Our target is a PIN domain-containing protein from the TACK group: MRSREHSLKVLLDTSFLLPSLGVDVGREVAKGLRGLAEADAEIFYSRFSVLEILWVMARLLREGTFDGDRFSLGLRSVVDGGRYRALEEDTYSYGEGLRLYRLGHRDMIDNILYASSLSHGLGFMTLDRELGKFIGEKGLKDNLMFP

Our starting design is a minibinder of 69 residues: EEEEEEEEIEELIMQLFEDFWELFEAAGLSDEEVIEALENMVESISDDDSDEFMDLFREFLREELRRRR

Predicted complex (target, then binder):
Amino acid sequence: MRSREHSLKVLLDTSFLLPSLGVDVGREVAKGLRGLAEADAEIFYSRFSVLEILWVMARLLREGTFDGDRFSLGLRSVVDGGRYRALEEDTYSYGEGLRLYRLGHRDMIDNILYASSLSHGLGFMTLDRELGKFIGEKGLKDNLMFP
Amino acid sequence: EEEEEEEEIEELIMQLFEDFWELFEAAGLSDEEVIEALENMVESISDDDSDEFMDLFREFLREELRRRR
């Protein structure tokens, strides 16, 4: 298999970042992350996922169910740890995200992540089966990876 | 101390809204399209928290539109 010599390059949807922040999101995420580790994948994340993460953390702090020290450590491990790469800005992806919203897929963050993954030549690791159905129905390019 | 942490997180969220506005502008989106994109992002994040998150976004929007006058 090494004759392919292309490392697998994958953008994670937000759910796949949450275990690093101490949030348990279930067996499917863990399975997907193990598969990526076994493949020695180059892993990317989007700043749009960071927005979603911050809102989740603010909610958990209000509920009193979150450890601020754990959050800070986990976020630094994603951003500064060298394991994950921040996706570079891409003007095509933002316009495409809005186009997908207008076509009927009403998860704007997933739209931008999907479009960004395509423009950077990445796989898109996600749990969003509805996105998969949507792109199939519209005849769009399918780079989705389900755990 | 938890109240201070929440305020710090909200400040980071406000900074991200500003950063995303600049990115969408660089992509050629009009002000109206930027507002639509950001609003849609806020709406898509959480059902139970959407009023609070939307209020934070509206605060950001008021400040941003004031600056651009």

The site is largely helical. Binder helix 1 lays I9, I13, L16, F20 and F24 along a hydrophobic stretch that includes target F48, L51, L54 and Y94. Helix 2 brings M41 and I45 against target I109, and helix 3 leans on target W55. Around the edge, binder acids pair with target R59, R62 and R102.

Every structure and binding outcome we discuss comes from a prediction model, with nothing measured. We compare each mutant with the baseline, the best design so far.

## Mutant 1: positions 9 and 41

Carrying I9→M/M41→I, the modelled complex appears far less stable than the baseline. Binder I9 normally rests against target L54, M57, A58 and L61, while binder M41 reaches target F48, M108 and I109. The model cannot place the mutant reliably. Both substitutions stay hydrophobic, so shape may matter, but we cannot blame either individually.

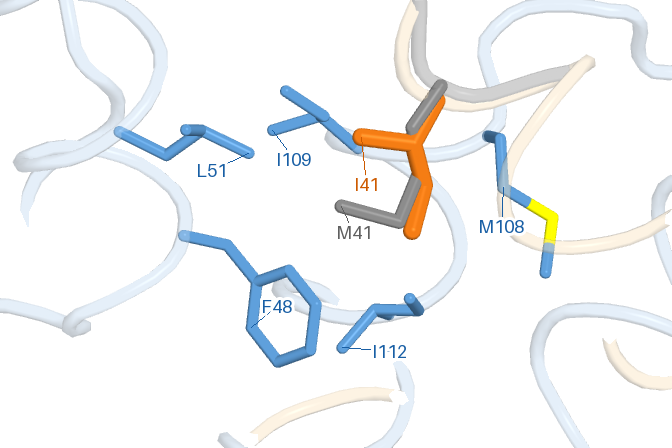
M41→I among target F48, M108 and I109, with the old side chain gray, the new one orange and target residues blue. The close-ups each come from a single predicted structure, whose polar contacts are dashed; the text counts only contacts that most of the models share.

## Mutant 2: position 45

If I45→A is tested, it is expected to come out far behind the baseline. Isoleucine here joins helix 2 to target L51, E52, W55 and I109. With alanine, no dependable binding arrangement emerges, probably because a lone methyl group leaves that space unfilled.

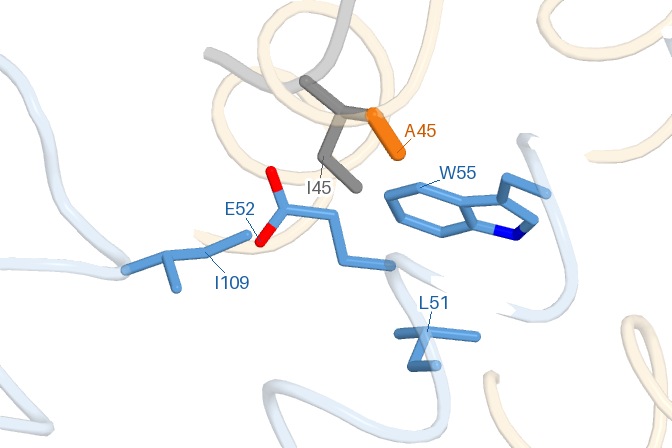
I45→A beside target L51, E52, W55 and I109.

## Mutant 3: position 20

The F20→Y mutant is predicted to bind far worse than the baseline. Binder F20 sits against target R47, F48 and L51. Tyrosine adds only a hydroxyl, but burying one without a hydrogen-bond partner is costly. That explanation is an inference, since the new contacts are uncertain.

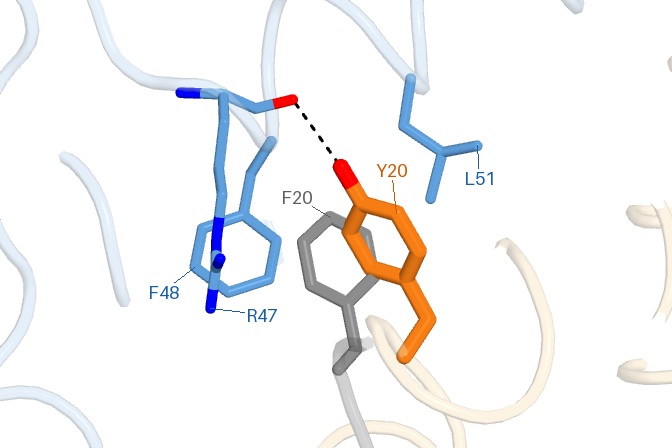
F20→Y with target R47, F48 and L51.

## Mutant 4: position 17

With F17→Y, the computed complex looks much less stable than the baseline. This helix 1 phenylalanine touches target L51, whose side chain has nothing to offer a hydroxyl. The added polarity may be the trouble, though the model leaves the tyrosine's location unresolved.

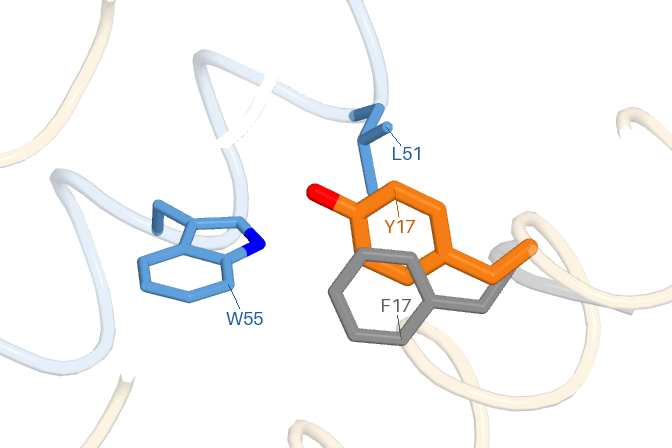
F17→Y near target L51 and W55.

## Mutant 5: position 43

If we test E43→L, the prediction is that it falls far behind the baseline. Binder E43, on helix 2, only grazes target Y101, yet with leucine the binder has no clear placement. The contacts do not explain so large a loss.

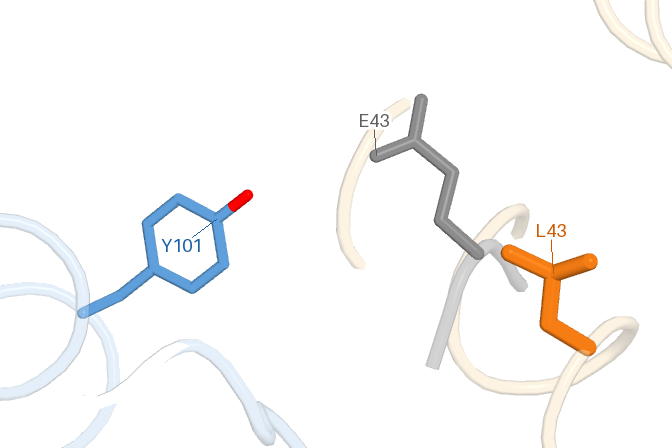
E43→L near target Y101, with the mutant laid onto the earlier design's pose.

## Mutant 6: positions 9 and 20

Set against the baseline, I9→L/F20→L has far worse predicted binding. One substitution moves a branch point beside target L54 and A58, and the other removes an aromatic ring beside target F48 and L51. Either could loosen helix 1, and we have no trustworthy structure to separate their effects.

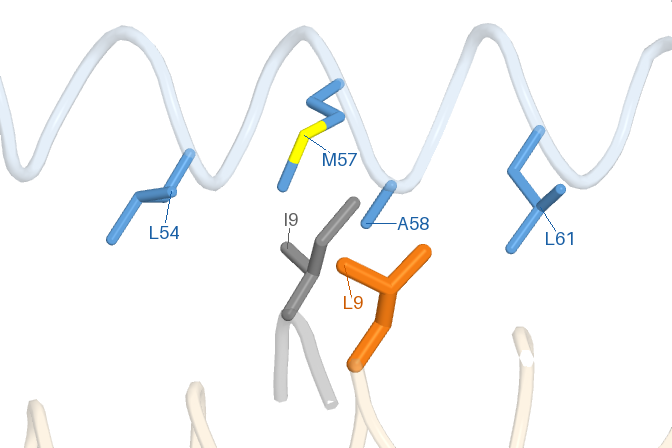
I9→L among target L54, M57, A58 and L61.

## Mutant 7: position 24

Carrying F24→Y, the complex appears far less stable than the baseline in the model. Binder F24, late in helix 1, nestles among target F48, Y94 and I112. The mutant's contacts cannot be read with confidence, but this mostly nonpolar pocket may lack room or a partner for the hydroxyl.

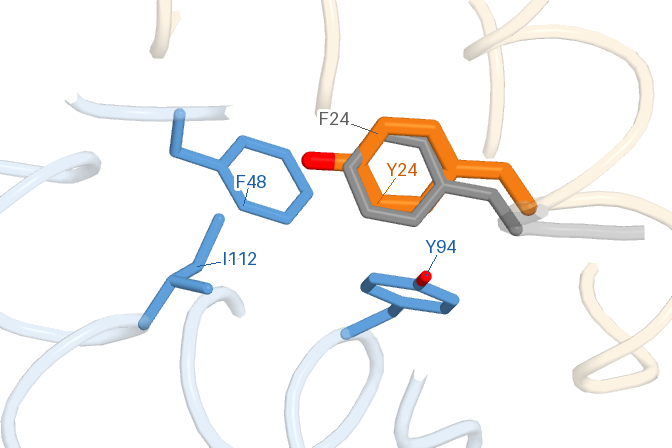
F24→Y among target F48, Y94 and I112.

## Mutant 8: position 9

Put to the test, I9→F is expected to trail the baseline by a wide margin. Isoleucine fits against the target helix bearing L54, M57, A58 and L61. With phenylalanine the model finds no convincing fit, perhaps because the rigid ring holds the helices apart.

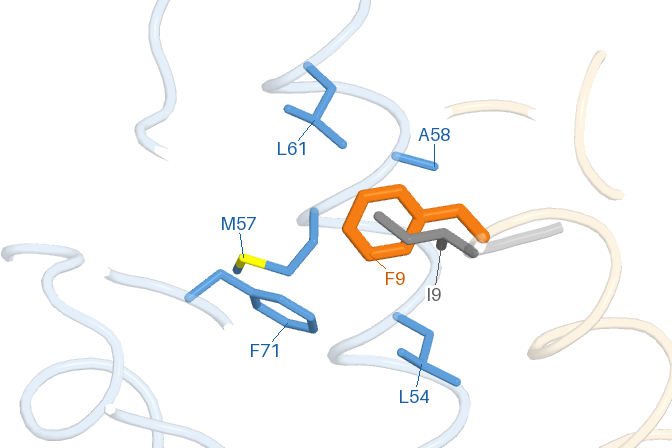
I9→F, overlaid on the earlier design's pose, with target L54, M57, A58, L61 and F71.

## Mutant 9: position 20

The F20→W mutant is computed to bind far worse than the baseline. Tryptophan keeps an aromatic face for target R47, F48 and L51, but its double ring may be too large for the space. Where it would settle remains unclear.

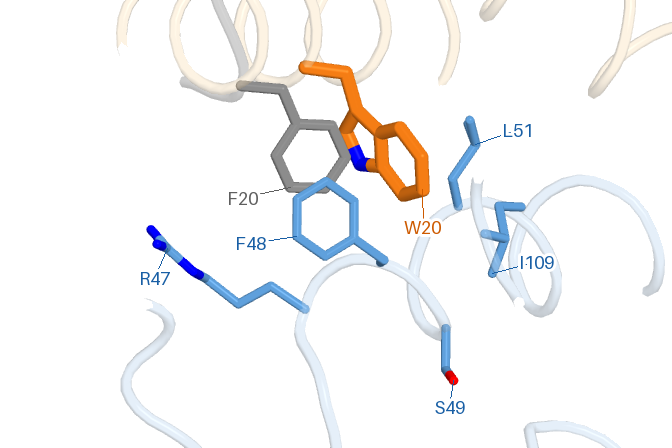
F20→W with target R47, F48, S49, L51 and I109.

## Mutant 10: positions 9 and 13

With I9→V/I13→V, the modelled complex appears less stable than the baseline. Both isoleucines touch target L54, and binder I13 also meets target W55. Valine keeps their branching but is a carbon shorter, which plausibly thins the packing, although the mutant's docking is too uncertain to confirm it.

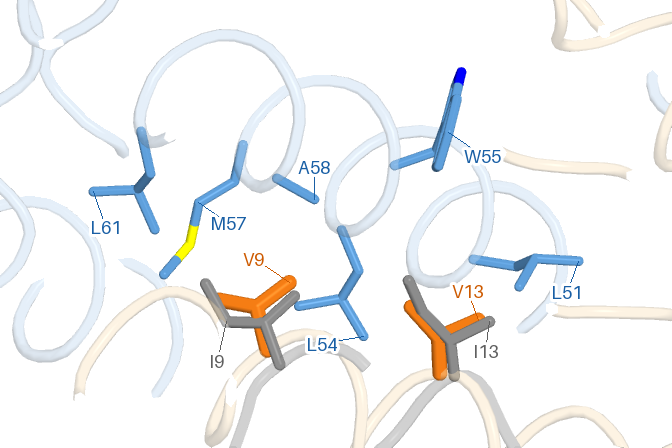
I9→V/I13→V along target L51, L54, W55, M57, A58 and L61.

## Mutant 11: positions 33 and 49

If E33→Y/D49→W is tested, it is predicted to land far behind the baseline. Binder E33, on helix 2, touches target L98 and forms a salt bridge with target R102. Binder D49, in a loop, pairs with target R59. The aromatics give up both charges, which may be why no reliable complex emerges.

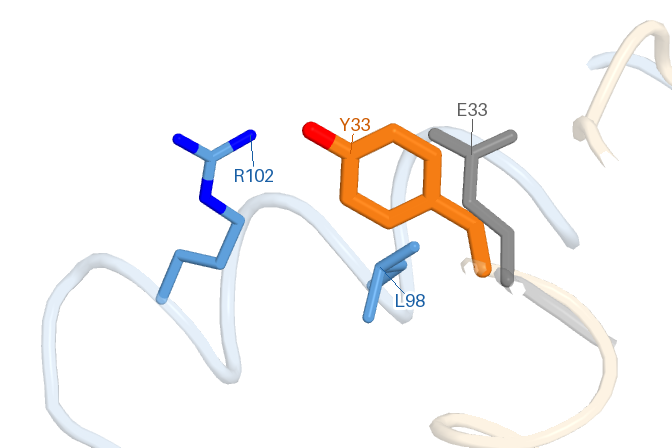
E33→Y beside target L98 and R102.

## Mutant 12: positions 24 and 49

Compared with the baseline, F24→L/D49→R has much poorer predicted binding. Leucine offers less surface to target F48, Y94 and I112, while arginine puts a positive charge where an acid faced target R59. Both are plausible liabilities, but the mutant's position on the target is unresolved.

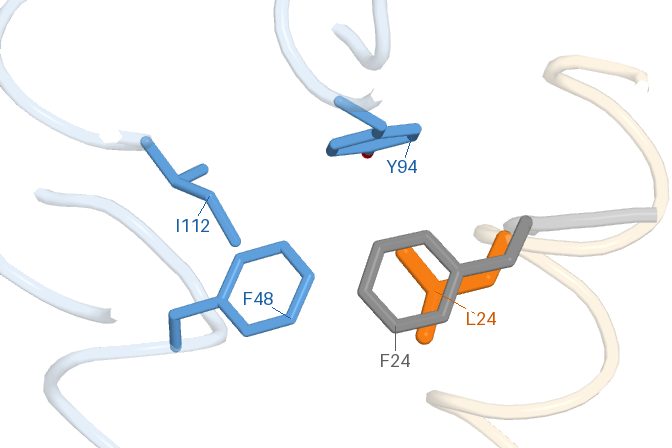
F24→L with target F48, Y94 and I112.

## Mutant 13: position 20

Carrying F20→L alone, the computed complex looks far less stable than the baseline, which is still our starting design. So this half of mutant 6 is damaging by itself. We get no dependable new contacts, but leucine presumably cannot cover target R47, F48 and L51 as a flat ring does.

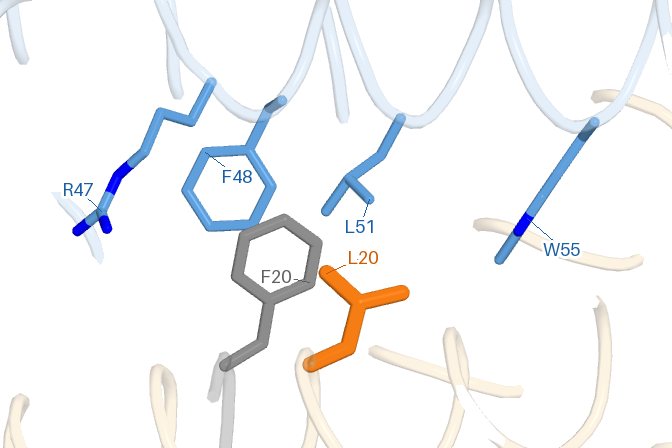
F20→L beside target R47, F48, L51 and W55.

## Mutant 14: position 6

If E6→L is tested, it is expected to come out ahead of the baseline. Binder E6, early in helix 1, forms a salt bridge with target R62. Leucine gives that up, but still lies against R62 and adds target A58 and L61. Elsewhere, binder I13 gains contact with target L51, and binder E5 approaches the like-charged target D69. Extending the hydrophobic face seems to outweigh the electrostatic costs. This mutant becomes the baseline.

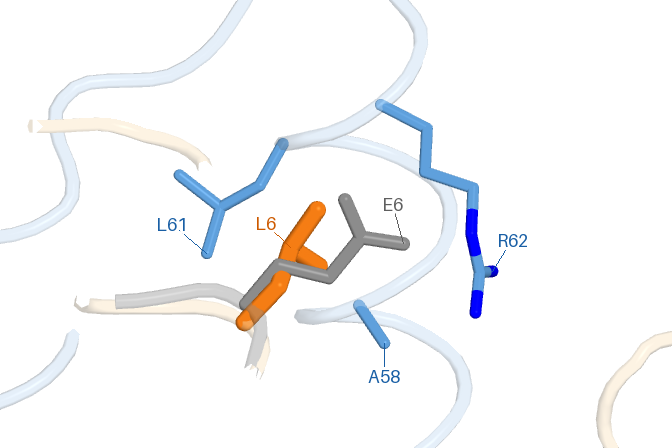
E6→L beside target A58, L61 and R62.

## Mutant 15: positions 40 and 53

The N40→G/F53→L mutant is predicted to bind better than that baseline. On helix 2, asparagine rests on target Y101 and M108, which glycine merely brushes. On helix 3, leucine keeps target W55 but loses L51.

Why would smaller side chains help? Look at the neighbours: binder E36 now lies against target R102, binder M41 reaches target I112, and binder E43 hydrogen-bonds to target Y101. Helix 2 may be settling closer, though we cannot credit either substitution alone. We carry both forward.

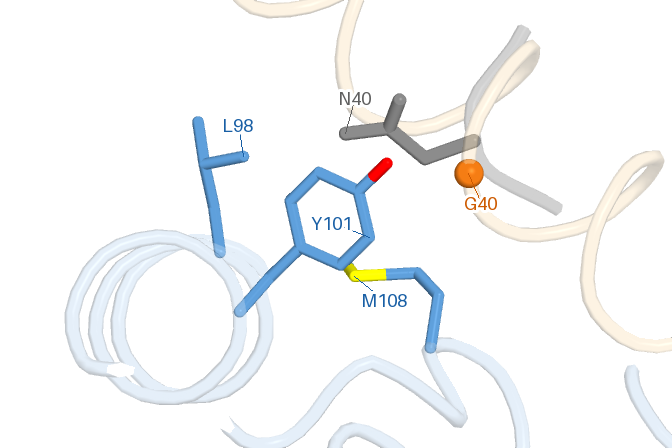
N40→G near target L98, Y101 and M108.

## Mutant 16: positions 33 and 40

With E33→L/G40→Y, the modelled complex appears less stable than the baseline. Leucine keeps target L98 but forfeits the salt bridge to target R102. Tyrosine packs against target L98, Y101 and M108, yet binder E36 loses its packing on R102 and binder E43 its hydrogen bond to Y101. The added bulk apparently fails to repay those losses, and we keep neither substitution.

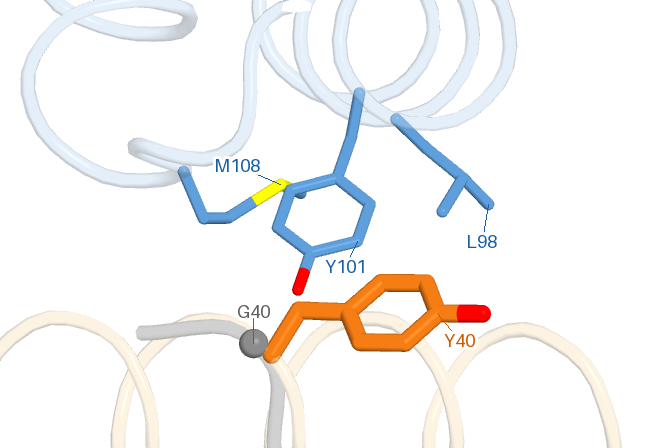
G40→Y near target L98, Y101 and M108.

## What the predictions favor

The best design overall carries E6→L/N40→G/F53→L. It is predicted to bind far better than the start, with a confidently modelled interface.

Here is its sequence: EEEEELEEIEELIMQLFEDFWELFEAAGLSDEEVIEALEGMVESISDDDSDELMDLFREFLREELRRRR

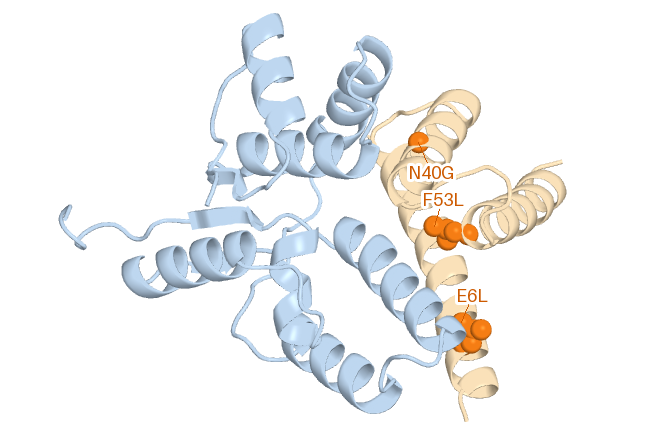
The whole final complex, with the target pale blue, the binder pale orange and side chains that differ from the start as orange spheres.

So what does this target want? The predictions favor a closely fitted hydrophobic face on binder helix 1: leucine at 6, isoleucine at 9 and 13, and phenylalanine at 17, 20 and 24. On helix 2, they favor keeping I45 and probably M41, which we only change alongside another position.

At the edge, the favored design has acids at binder 33 and 36 facing target R102, at 10 and 52 facing target R62, and at 43 facing target Y101. Binder G40 and L53 are supported as a pair.

The predictions argue against adding hydroxyls to the helix 1 phenylalanines, resizing binder F20, putting a ring at 9 or trimming I45 to alanine. Be cautious, too, about trading away salt bridges. The favorable trade here puts leucine at binder position 6, where it continues the hydrophobic face onto target A58.